# Gripping the loops of a glyoxalase

How does an antibody hold a surface that mixes exposed backbone, greasy side chains and acidic groups? Nonpolar patches benefit from being covered, while polar groups need partners to replace the water they lose. This site, on a glyoxalase from unclassified Paracoccaceae, poses both problems.

Target: MRLDHIQLAIPQDSEDTCREFWVHCLQFKEIEKPENLKLRGGAWFHKEAVEIHLGVETPFFAAKKAHPGIAVKDIHALAGHLEQQGFSVIWDTALPDRDRFFTTDPVGNRIEFLGDT

Starting antibody Fv: VH: EVQLQESGPSLVKPSQTLSLTCSVTGDSSKFYEWSWIRKFPGNKLEYMGYIYFIGITGYHPSLKSRISITRDTSKNQHYLQLSSVTTEDTATYYCANFPLYYWGEGTLVTVSA VL: DIVLTQSPATLSVTPGDSVSLSCRASQSIKFALHWYQQKSHESPRLLIKYASELESGIPSRFSGSGSGTDFTLSINSVETEDFGMYFCQQKVGELWTFGGGTKLEIK

The two are predicted to dock like this:
């Protein structure tokens, strides 16, 4: 088995705001949704082995605990880039063998980034 | 570039609410989180809390019962309210962007009868 | 709470001297430490991020070192514009804390 994608909930009409994070900051590529799903709103993004789907949920409530964990090659460069773009970076020391930080996407979803070991 | 400026009363009486405004000018379109920091007499700095652009806030635990950080995106402003002040709240108050790259000039607030 | 202890509280030097300022954390913060300078009547300015990364536009006479609990800010050949307050700040979790500061003053 392999992970195919992760879906995150977003509020109605927030796709452009989310593109600032996923496309402009993180340099994900937006991929075309199947035509029959385009009317639901949302957006799909891909970078390397990671595929993220944003799905509109009404009413919207960001999960407090559930989040994706994304491994990156240069976690320090990514953190610096996110900070320079004004996004949250909250470092954590709970994993002695790995560096990691949490960020929040533009609509309140928690995202975890981890360095490679 | 982003410029921040604090404004509000320089003198507040004990038990009242301290209210400050942070006005942001310049290109703030890429900054999603704003913070308040204060500097006490004796040069001690305290991170007070933040507001994320969708209204999520985080506060220093010692202030949680008294602090409120809010914003008005149409005015490009962020607000600090600190209730039930005492003379120990006398400090210079700064607003800043996350992660504290750009700071306002600071405003001294004295709490005195 | 993570407590940052800076030493010395005051350091009196002559321009041209080289100095080191200490910041000690009450528990490991790995590399998540920043250094700020605050001159009289100015806002704080970021000097060093993540213990050792020099911020753009900061003179190369400033450098940072250390990890875990023990960190050092070094100024090689202090210039007259360097006098002022120096603060360390840790960035672990949501409760960020500052050190008490070191005042760098002219002898």
């Amino acid at each position: 088995m392999r992970l195919d994608h992760i879906q995150l909930a977003i509020p109605q009409d927030s796709e452009d705001t989310c593109r600032e994070f996923w496309v402009h900051c993180l340099q994900f590529k937006e991929i075309e949704k199947p035509e029959n799903l385009k009317l639901r709103g949302g957006a799909w993004f891909h970078k390397e082995a990671v595929e993220i789907h944003l799905g509109v949920e009404t009413p919207f409530f960001a999960a407090k605990k559930a989040h994706p964990g994304i491994a990156v090659k240069d976690i320090h460069a990514l953190a610096g880039h996110l900070e320079q773009q004004g996004f949250s970076v909250i470092w954590d020391t709970a994993l002695p063998d790995r560096d990691r930080f949490f960020t929040t996407d533009p609509v309140g979803n928690r995202i975890e980034f981890l360095g490679d070991t | 570039e982003v410029q921040l400026q604090e404004s509000g009363p320089s003198l507040v009486k004990p038990s009242q609410t301290l209210s400050l405004t942070c006005s942001v000018t310049g290109d703030s379109s890429k900054f999603y989180e704003w913070s308040w920091i204060r500097k006490f007499p004796g040069n001690k700095l305290e991170y007070m809390g933040y507001i994320y652009f969708i209204g999520i806030t985080g506060y220093h635990p010692s202030l949680k019962s008294r602090i409120s950080i809010t914003r008005d995106t149409s005015k490009n402003q962020h607000y600090l309210q600190l209730s039930s002040v005492t003379t120990e709240d006398t400090a210079t108050y700064y607003c800043a962007n996350f992660p504290l790259y750009y700071w306002g000039e600071g405003t001294l607030v004295t709490v005195s009868a | 709470d993570i407590v940052l202890t800076q030493s010395p509280a005051t350091l009196s030097v002559t321009p041209g001297d080289s100095v080191s300022l200490s910041c000690r954390a009450s528990q490991s913060i790995k590399f998540a430490l920043h250094w700020y300078q605050q001159k009289s009547h100015e806002s704080p300015r970021l000097l060093i991020k993540y213990a050792s990364e020099l911020e753009s536009g900061i003179p190369s006479r400033f450098s940072g070192s250390g990890s875990g609990t023990d960190f050092t800010l070094s100024i090689n050949s202090v210039e007259t514009e360097d006098f002022g307050m120096y603060f360390c700040q840790q960035k672990v979790g949501e409760l960020w804390t500052f050190g008490g500061g070191t005042k760098l003053e002219i002898k």

All structures here are models, and the binding effects are estimates that no experiment has tested. Numbering is sequential along each chain. Antibody residues are marked heavy-chain or light-chain, and unmarked residues belong to the target.

## 1. Heavy-chain Y32S, I54V and Y101L

Q: Heavy-chain Tyr32 grazes Gln85 and Gly86, heavy-chain Ile54 rests on Pro106 and Val107, and heavy-chain Tyr101 brushes Glu83. Does the Y32S, I54V and Y101L mutant lose affinity?

A: Yes, predicted affinity falls, so the start remains the running best. The mutant cannot be placed reliably, leaving the cause unclear.

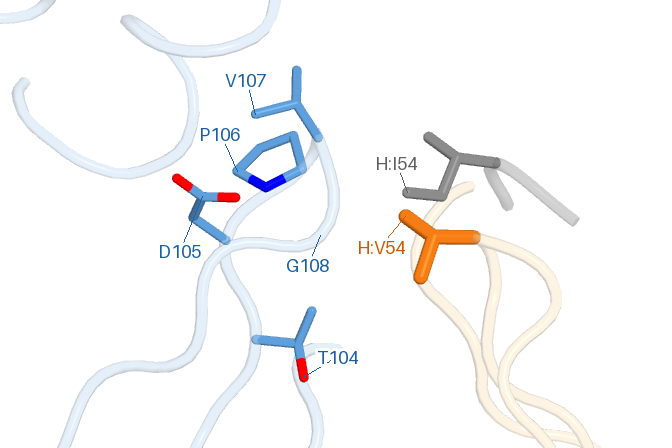
Heavy-chain I54V, old side chain gray and new orange, beside target residues Thr104 through Gly108 in blue. In every panel, a dashed line is a polar contact in that particular model; the text goes by what most predictions agree on, which may be fewer bonds.

## 2. Heavy-chain E33A

Q: Heavy-chain Glu33, in CDR-H1, skims Gly86 and Ser88. Which direction does binding move with E33A?

A: Upward in the prediction, making this the running best. Alanine only grazes Gly86, so the gain probably comes from removing a poorly partnered charge.

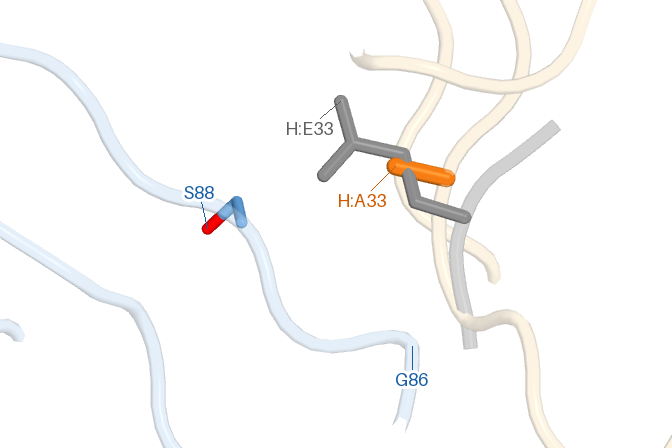
Heavy-chain E33A beside target Gly86 and Ser88.

## 3. Light-chain K30Y

Q: Light-chain Lys30, in CDR-L1, touches Thr93 and Pro96, hydrogen-bonds to the Leu95 and Arg98 backbone, and forms a salt bridge with Asp99. Does K30Y raise binding?

A: It doesn't; predicted binding drops sharply. No reliable placement emerges, but tyrosine presumably cannot replace a positive charge suited to both carboxylate and backbone oxygens.

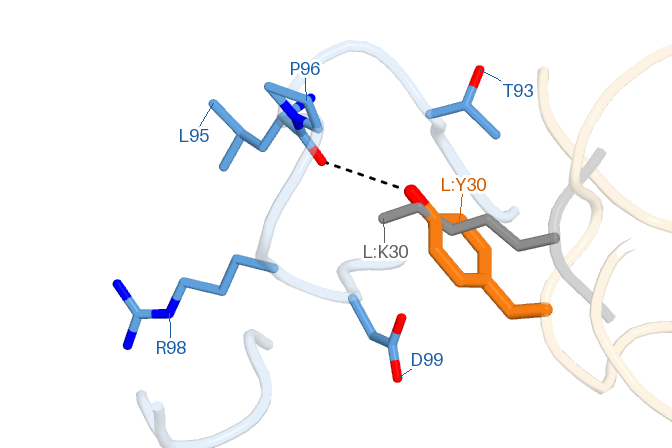
Light-chain K30Y with target Thr93, Leu95, Arg98 and Asp99.

## 4. Heavy-chain F98L

Q: Heavy-chain Phe98, in CDR-H3, lies against Ser88 and Ile90. Does F98L cost affinity?

A: Yes, computed affinity declines. Leucine keeps Ser88 but loses Ile90, suggesting that the ring's reach outweighs the polar contacts gained elsewhere.

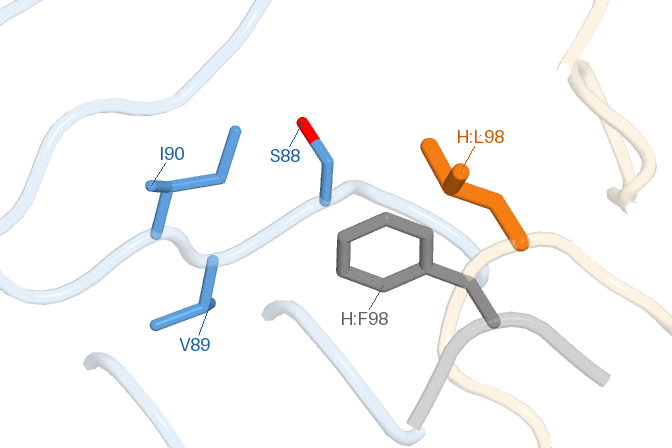
Heavy-chain F98L with target Ser88, Val89 and Ile90.

## 5. Heavy-chain S29P and I54S, light-chain A32L

Q: Heavy-chain Ser29 and light-chain Ala32 lack steady contacts, while heavy-chain Ile54 now skims Pro106 through Gly108. Where does binding go with S29P, I54S and A32L?

A: Far upward in the model, and all three join the running best. Proline meets Gln85, serine meets Val107, and leucine covers Trp91. Better packing likely helps, though no mutation can take individual credit.

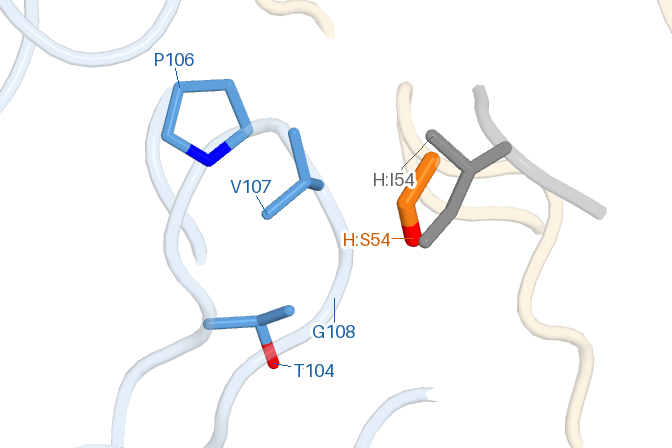
Heavy-chain I54S near target Pro106, Val107 and Gly108.

## 6. Heavy-chain P29L

Q: Heavy-chain Pro29 rests on Gln85. Does P29L raise binding?

A: It doesn't; predicted binding is flat, and proline stays. Leucine merely brushes Gln84, but heavy-chain Phe31 settles onto Gly86, perhaps compensating.

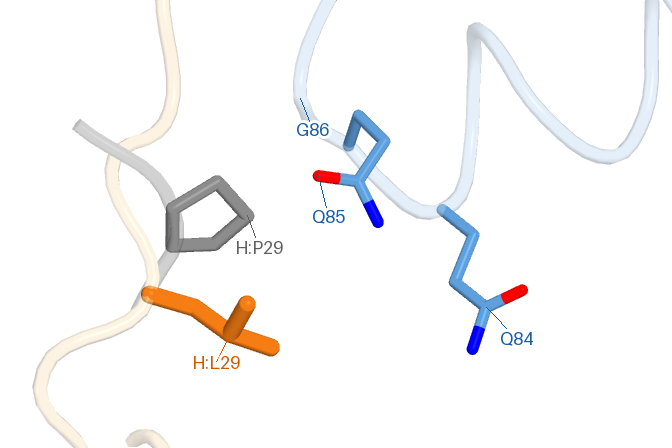
Heavy-chain P29L beside target Gln84, Gln85 and Gly86.

## 7. Heavy-chain S54L, light-chain L32A and K91R

Q: Heavy-chain Ser54 contacts Val107, and light-chain Leu32 covers Trp91, which light-chain Lys91 grazes. Does combining S54L, L32A and K91R lose affinity?

A: Yes, a loss is predicted, although the new leucine reaches Pro106 and arginine pairs with Glu83. Alanine still touches Trp91. The cost may lie elsewhere: heavy-chain Lys30 loses its Glu20 salt bridge, and heavy-chain Ile56 leaves Gly108.

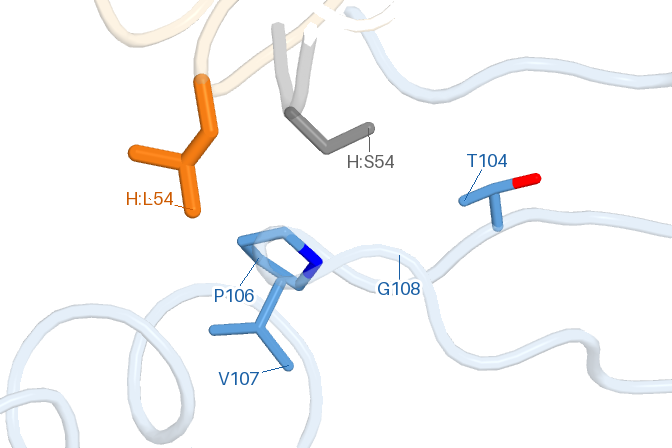
Heavy-chain S54L near target Pro106, Val107 and Gly108.

## 8. Heavy-chain F98V, light-chain S28D and G93V

Q: Heavy-chain Phe98 covers Ser88 and Ile90, light-chain Ser28 grazes Thr93, and light-chain Gly93 shares a backbone hydrogen bond with Trp91. Which way does binding move with F98V, S28D and G93V?

A: Steeply downward, by prediction. Both light-chain positions keep their contacts, and light-chain Val93 adds Asp92. Heavy-chain Val98 holds nothing steadily and CDR-H2 loses packing, both plausible contributors.

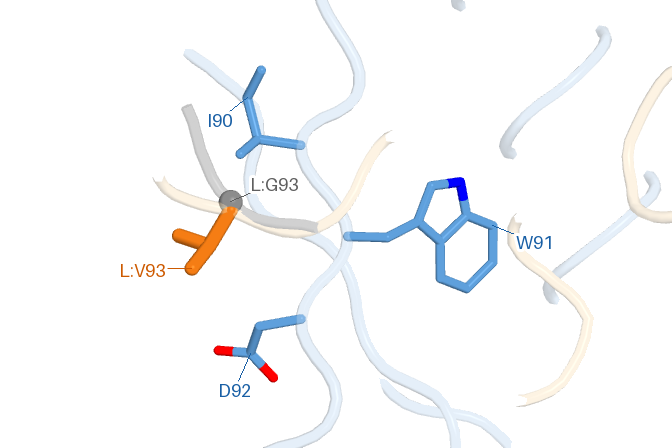
Light-chain G93V with target Ile90, Trp91 and Asp92.

## 9. Light-chain L32Y

Q: Light-chain Leu32 sits against Trp91. Does L32Y raise binding?

A: It doesn't; it lowers modelled binding. Tyrosine keeps Trp91, adds Thr93 and hydrogen-bonds to Asp99, but light-chain Phe31 loses Trp91 and Asp99. The larger side chain seems to displace its neighbor.

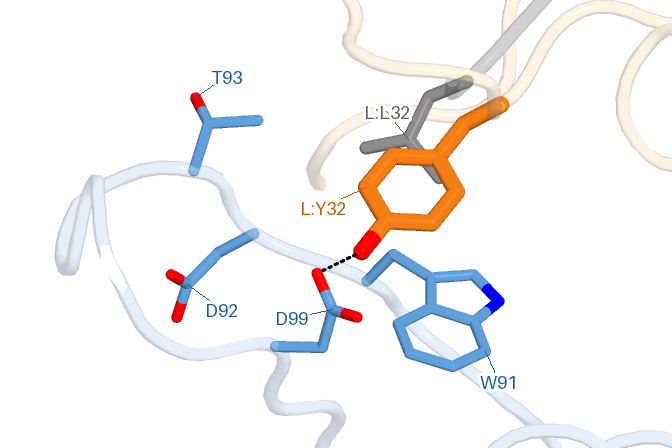
Light-chain L32Y with target Trp91, Thr93 and Asp99.

## 10. Heavy-chain F53Y

Q: Heavy-chain Phe53, in CDR-H2, leans on Pro106. Does the F53Y mutant lose affinity?

A: No, it gains predicted affinity and becomes the running best. The ring stays on Pro106, and heavy-chain Tyr32 gains packing against Glu20. The added hydroxyl has no evident partner, so the benefit may be indirect.

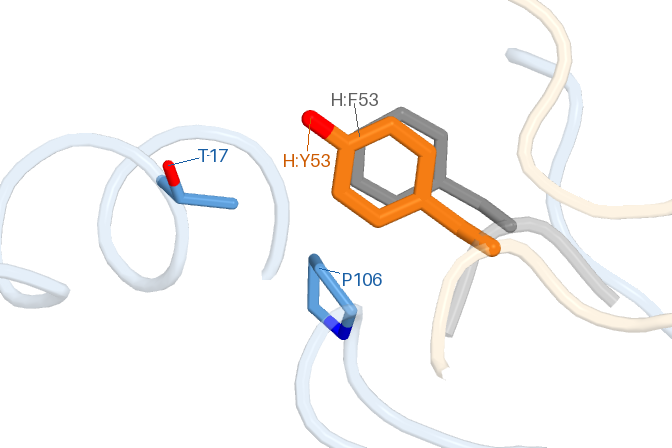
Heavy-chain F53Y near target Thr17 and Pro106.

## 11. Heavy-chain K30R, Y32A and P99S

Q: Heavy-chain Lys30 pairs with Glu20, and heavy-chain Pro99 grazes Glu83. Heavy-chain Tyr32 hydrogen-bonds to Glu20 and Gly86 and touches Phe87 and Pro106. Where do K30R, Y32A and P99S take binding?

A: Nowhere; the prediction stays flat and the running best stands. Arginine and alanine make only glancing contact. Serine's hydrogen bond to Glu83 may compensate, as may heavy-chain Phe31 reaching Thr17 and Glu20.

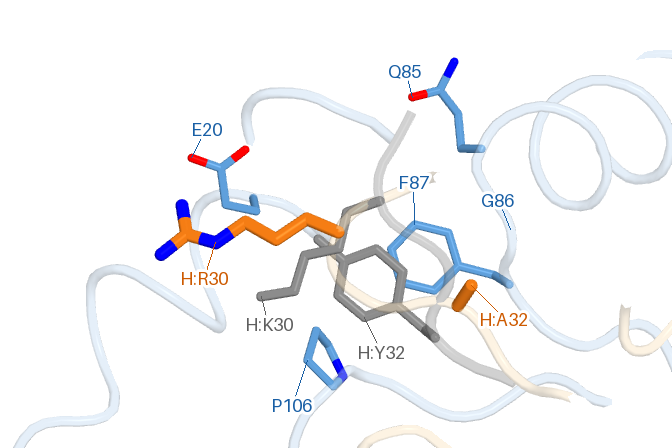
Heavy-chain Y32A and K30R with target Glu20, Gly86, Phe87 and Pro106.

## 12. Heavy-chain F31L and Y52E, light-chain K91A

Q: Heavy-chain Phe31 skims Gly86, heavy-chain Tyr52 covers Ser88 and Thr104, and light-chain Lys91 brushes Trp91. Do F31L, Y52E and K91A raise binding?

A: They don't; computed binding is level, and none is kept. Leucine and alanine retain the faint contacts, while glutamate hydrogen-bonds to Ser88 and Thr104, apparently a fair exchange for the ring.

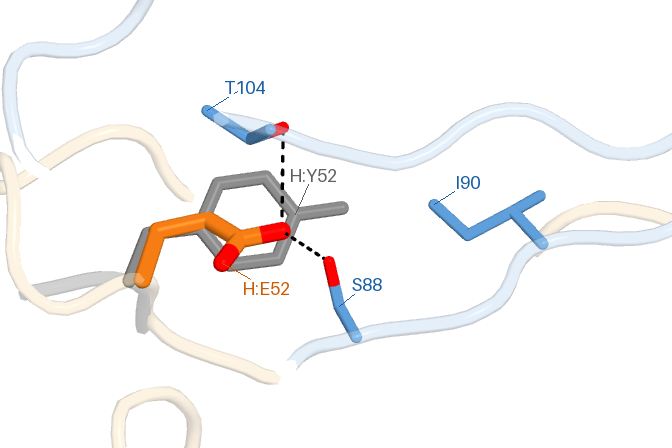
Heavy-chain Y52E with target Ser88, Ile90 and Thr104.

## 13. Heavy-chain Y52E

Q: Heavy-chain Tyr52 again starts against Ser88 and Thr104. Does Y52E alone lose affinity?

A: No, predicted affinity is preserved, though tyrosine stays in the running best. Glutamate touches and hydrogen-bonds to both residues, suggesting that these hydroxyl-bearing partners accept either chemistry.

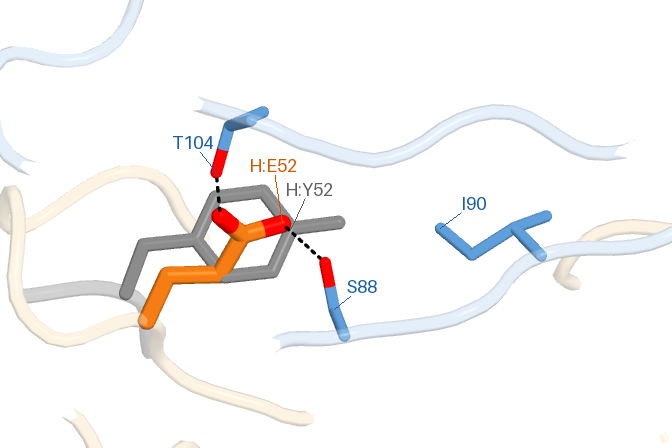
Heavy-chain Y52E beside target Ser88, Ile90 and Thr104.

## 14. Heavy-chain F98Y

Q: Heavy-chain Phe98 spans Ser88 and Ile90. Which direction does binding move with F98Y?

A: Far downward in the model. Tyrosine keeps Ser88 but, like leucine, loses Ile90. Its hydroxyl may be too bulky or too polar for this spot.

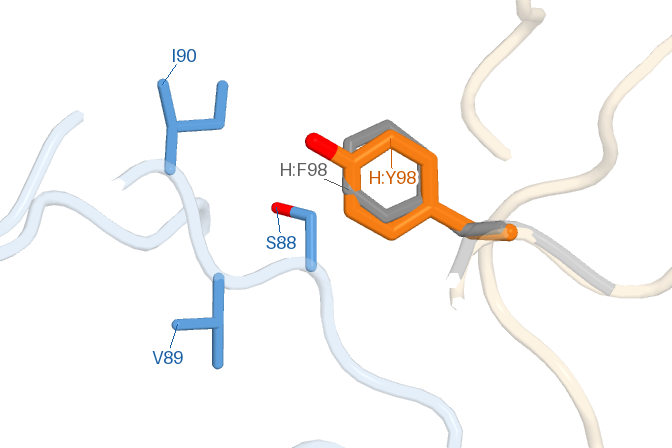
Heavy-chain F98Y with target Ser88, Val89 and Ile90.

## 15. Heavy-chain A33D

Q: Heavy-chain Ala33 lightly touches Gly86 and Ser88. Does A33D raise binding?

A: It doesn't; expected binding plunges. Aspartate hydrogen-bonds to the Ser88 backbone, but heavy-chain Tyr32 loses its bonds to Glu20 and Gly86. As with the original glutamate, burying an acid here probably costs too much.

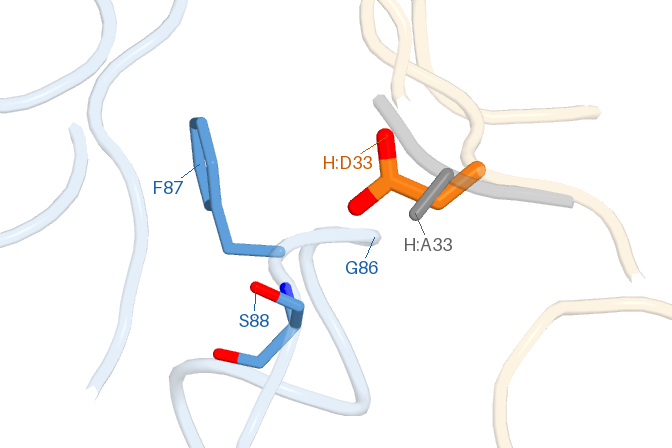
Heavy-chain A33D beside target Gly86, Phe87 and Ser88.

## 16. Heavy-chain F31Y, I56V and F98M

Q: Heavy-chain Phe31 grazes Gly86, heavy-chain Ile56 meets Gly108, and heavy-chain Phe98 covers Ser88 and Ile90. Does the F31Y, I56V and F98M mutant lose affinity?

A: Yes, the predicted loss is large. The new tyrosine takes over Glu20 and Phe87 from heavy-chain Tyr32, valine lacks steady contact, and methionine only skims Ser88 and Ile90. Any of these shifts could contribute.

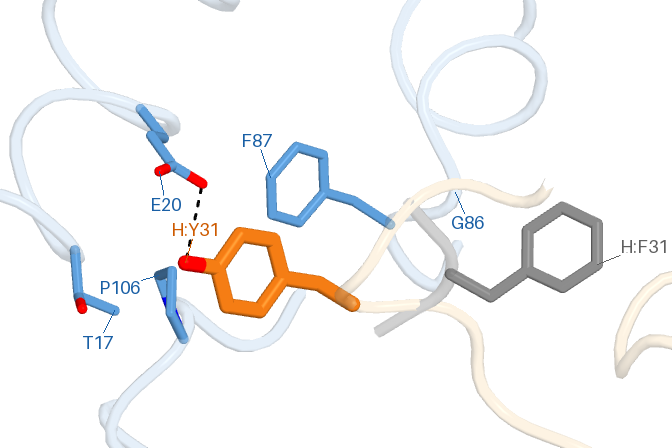
Heavy-chain F31Y with target Thr17, Glu20, Phe87 and Pro106.

## 17. Heavy-chain Y53V, light-chain K30R and V92A

Q: Heavy-chain Tyr53 rests on Pro106. Light-chain Lys30 pairs with Asp99 and, like light-chain Val92, touches Thr93. Which way does binding move with Y53V, K30R and V92A?

A: Sharply downward, by prediction. Valine still meets Pro106, arginine keeps the salt bridge and adds backbone bonds, and alanine only grazes Trp91 and Thr93. Reduced nonpolar coverage may matter, but the contacts hardly explain so large a drop.

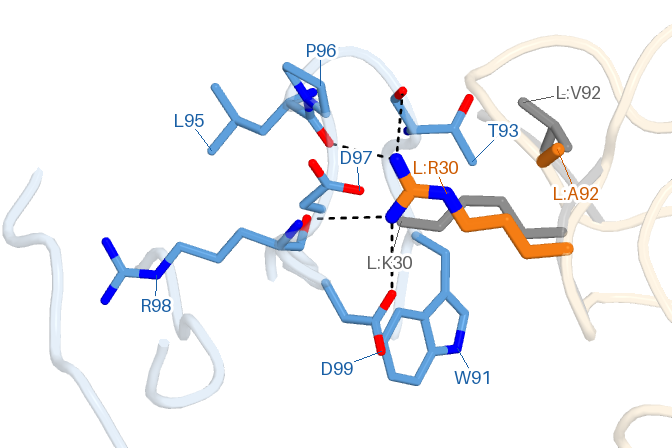
Light-chain K30R and V92A with target Trp91, Thr93, Leu95, Arg98 and Asp99.

## What this target wants

The best design carries heavy-chain S29P, E33A, F53Y and I54S plus light-chain A32L. Its interface is modelled with confidence, and its predicted binding is far better than the start's.

Final antibody Fv: VH: EVQLQESGPSLVKPSQTLSLTCSVTGDSPKFYAWSWIRKFPGNKLEYMGYIYYSGITGYHPSLKSRISITRDTSKNQHYLQLSSVTTEDTATYYCANFPLYYWGEGTLVTVSA VL: DIVLTQSPATLSVTPGDSVSLSCRASQSIKFLLHWYQQKSHESPRLLIKYASELESGIPSRFSGSGSGTDFTLSINSVETEDFGMYFCQQKVGELWTFGGGTKLEIK

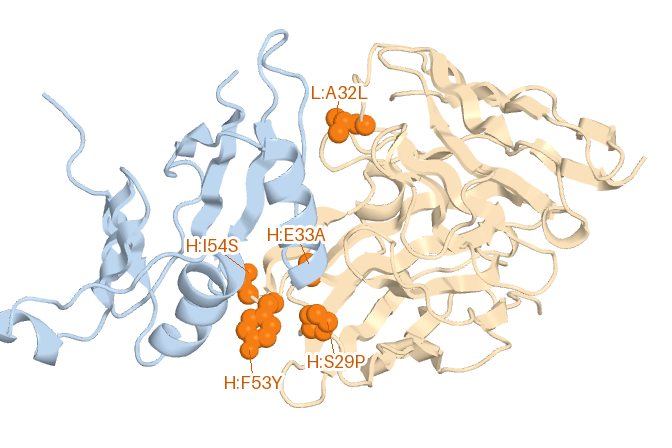
The final complex, target pale blue and antibody pale orange, with side chains that differ from the start as orange spheres.

The predictions favor closely fitted packing: heavy-chain Phe98 on Ser88 and Ile90, heavy-chain Tyr53 on Pro106, and light-chain Leu32 sharing Trp91 with light-chain Phe31. They also favor small, neutral heavy-chain Ala33 near Gly86 and positively charged light-chain Lys30 beside Asp99. Heavy-chain Ser54 fits against Val107, though its own contribution is never isolated. There is more freedom at heavy-chain position 29, which accepts proline or leucine, and heavy-chain position 52, which accepts tyrosine or glutamate.

The models argue against acids at heavy-chain position 33, replacing heavy-chain Phe98, and tyrosine at light-chain position 30 or 32. They also suggest checking what a new hydrogen bond costs the residue next door.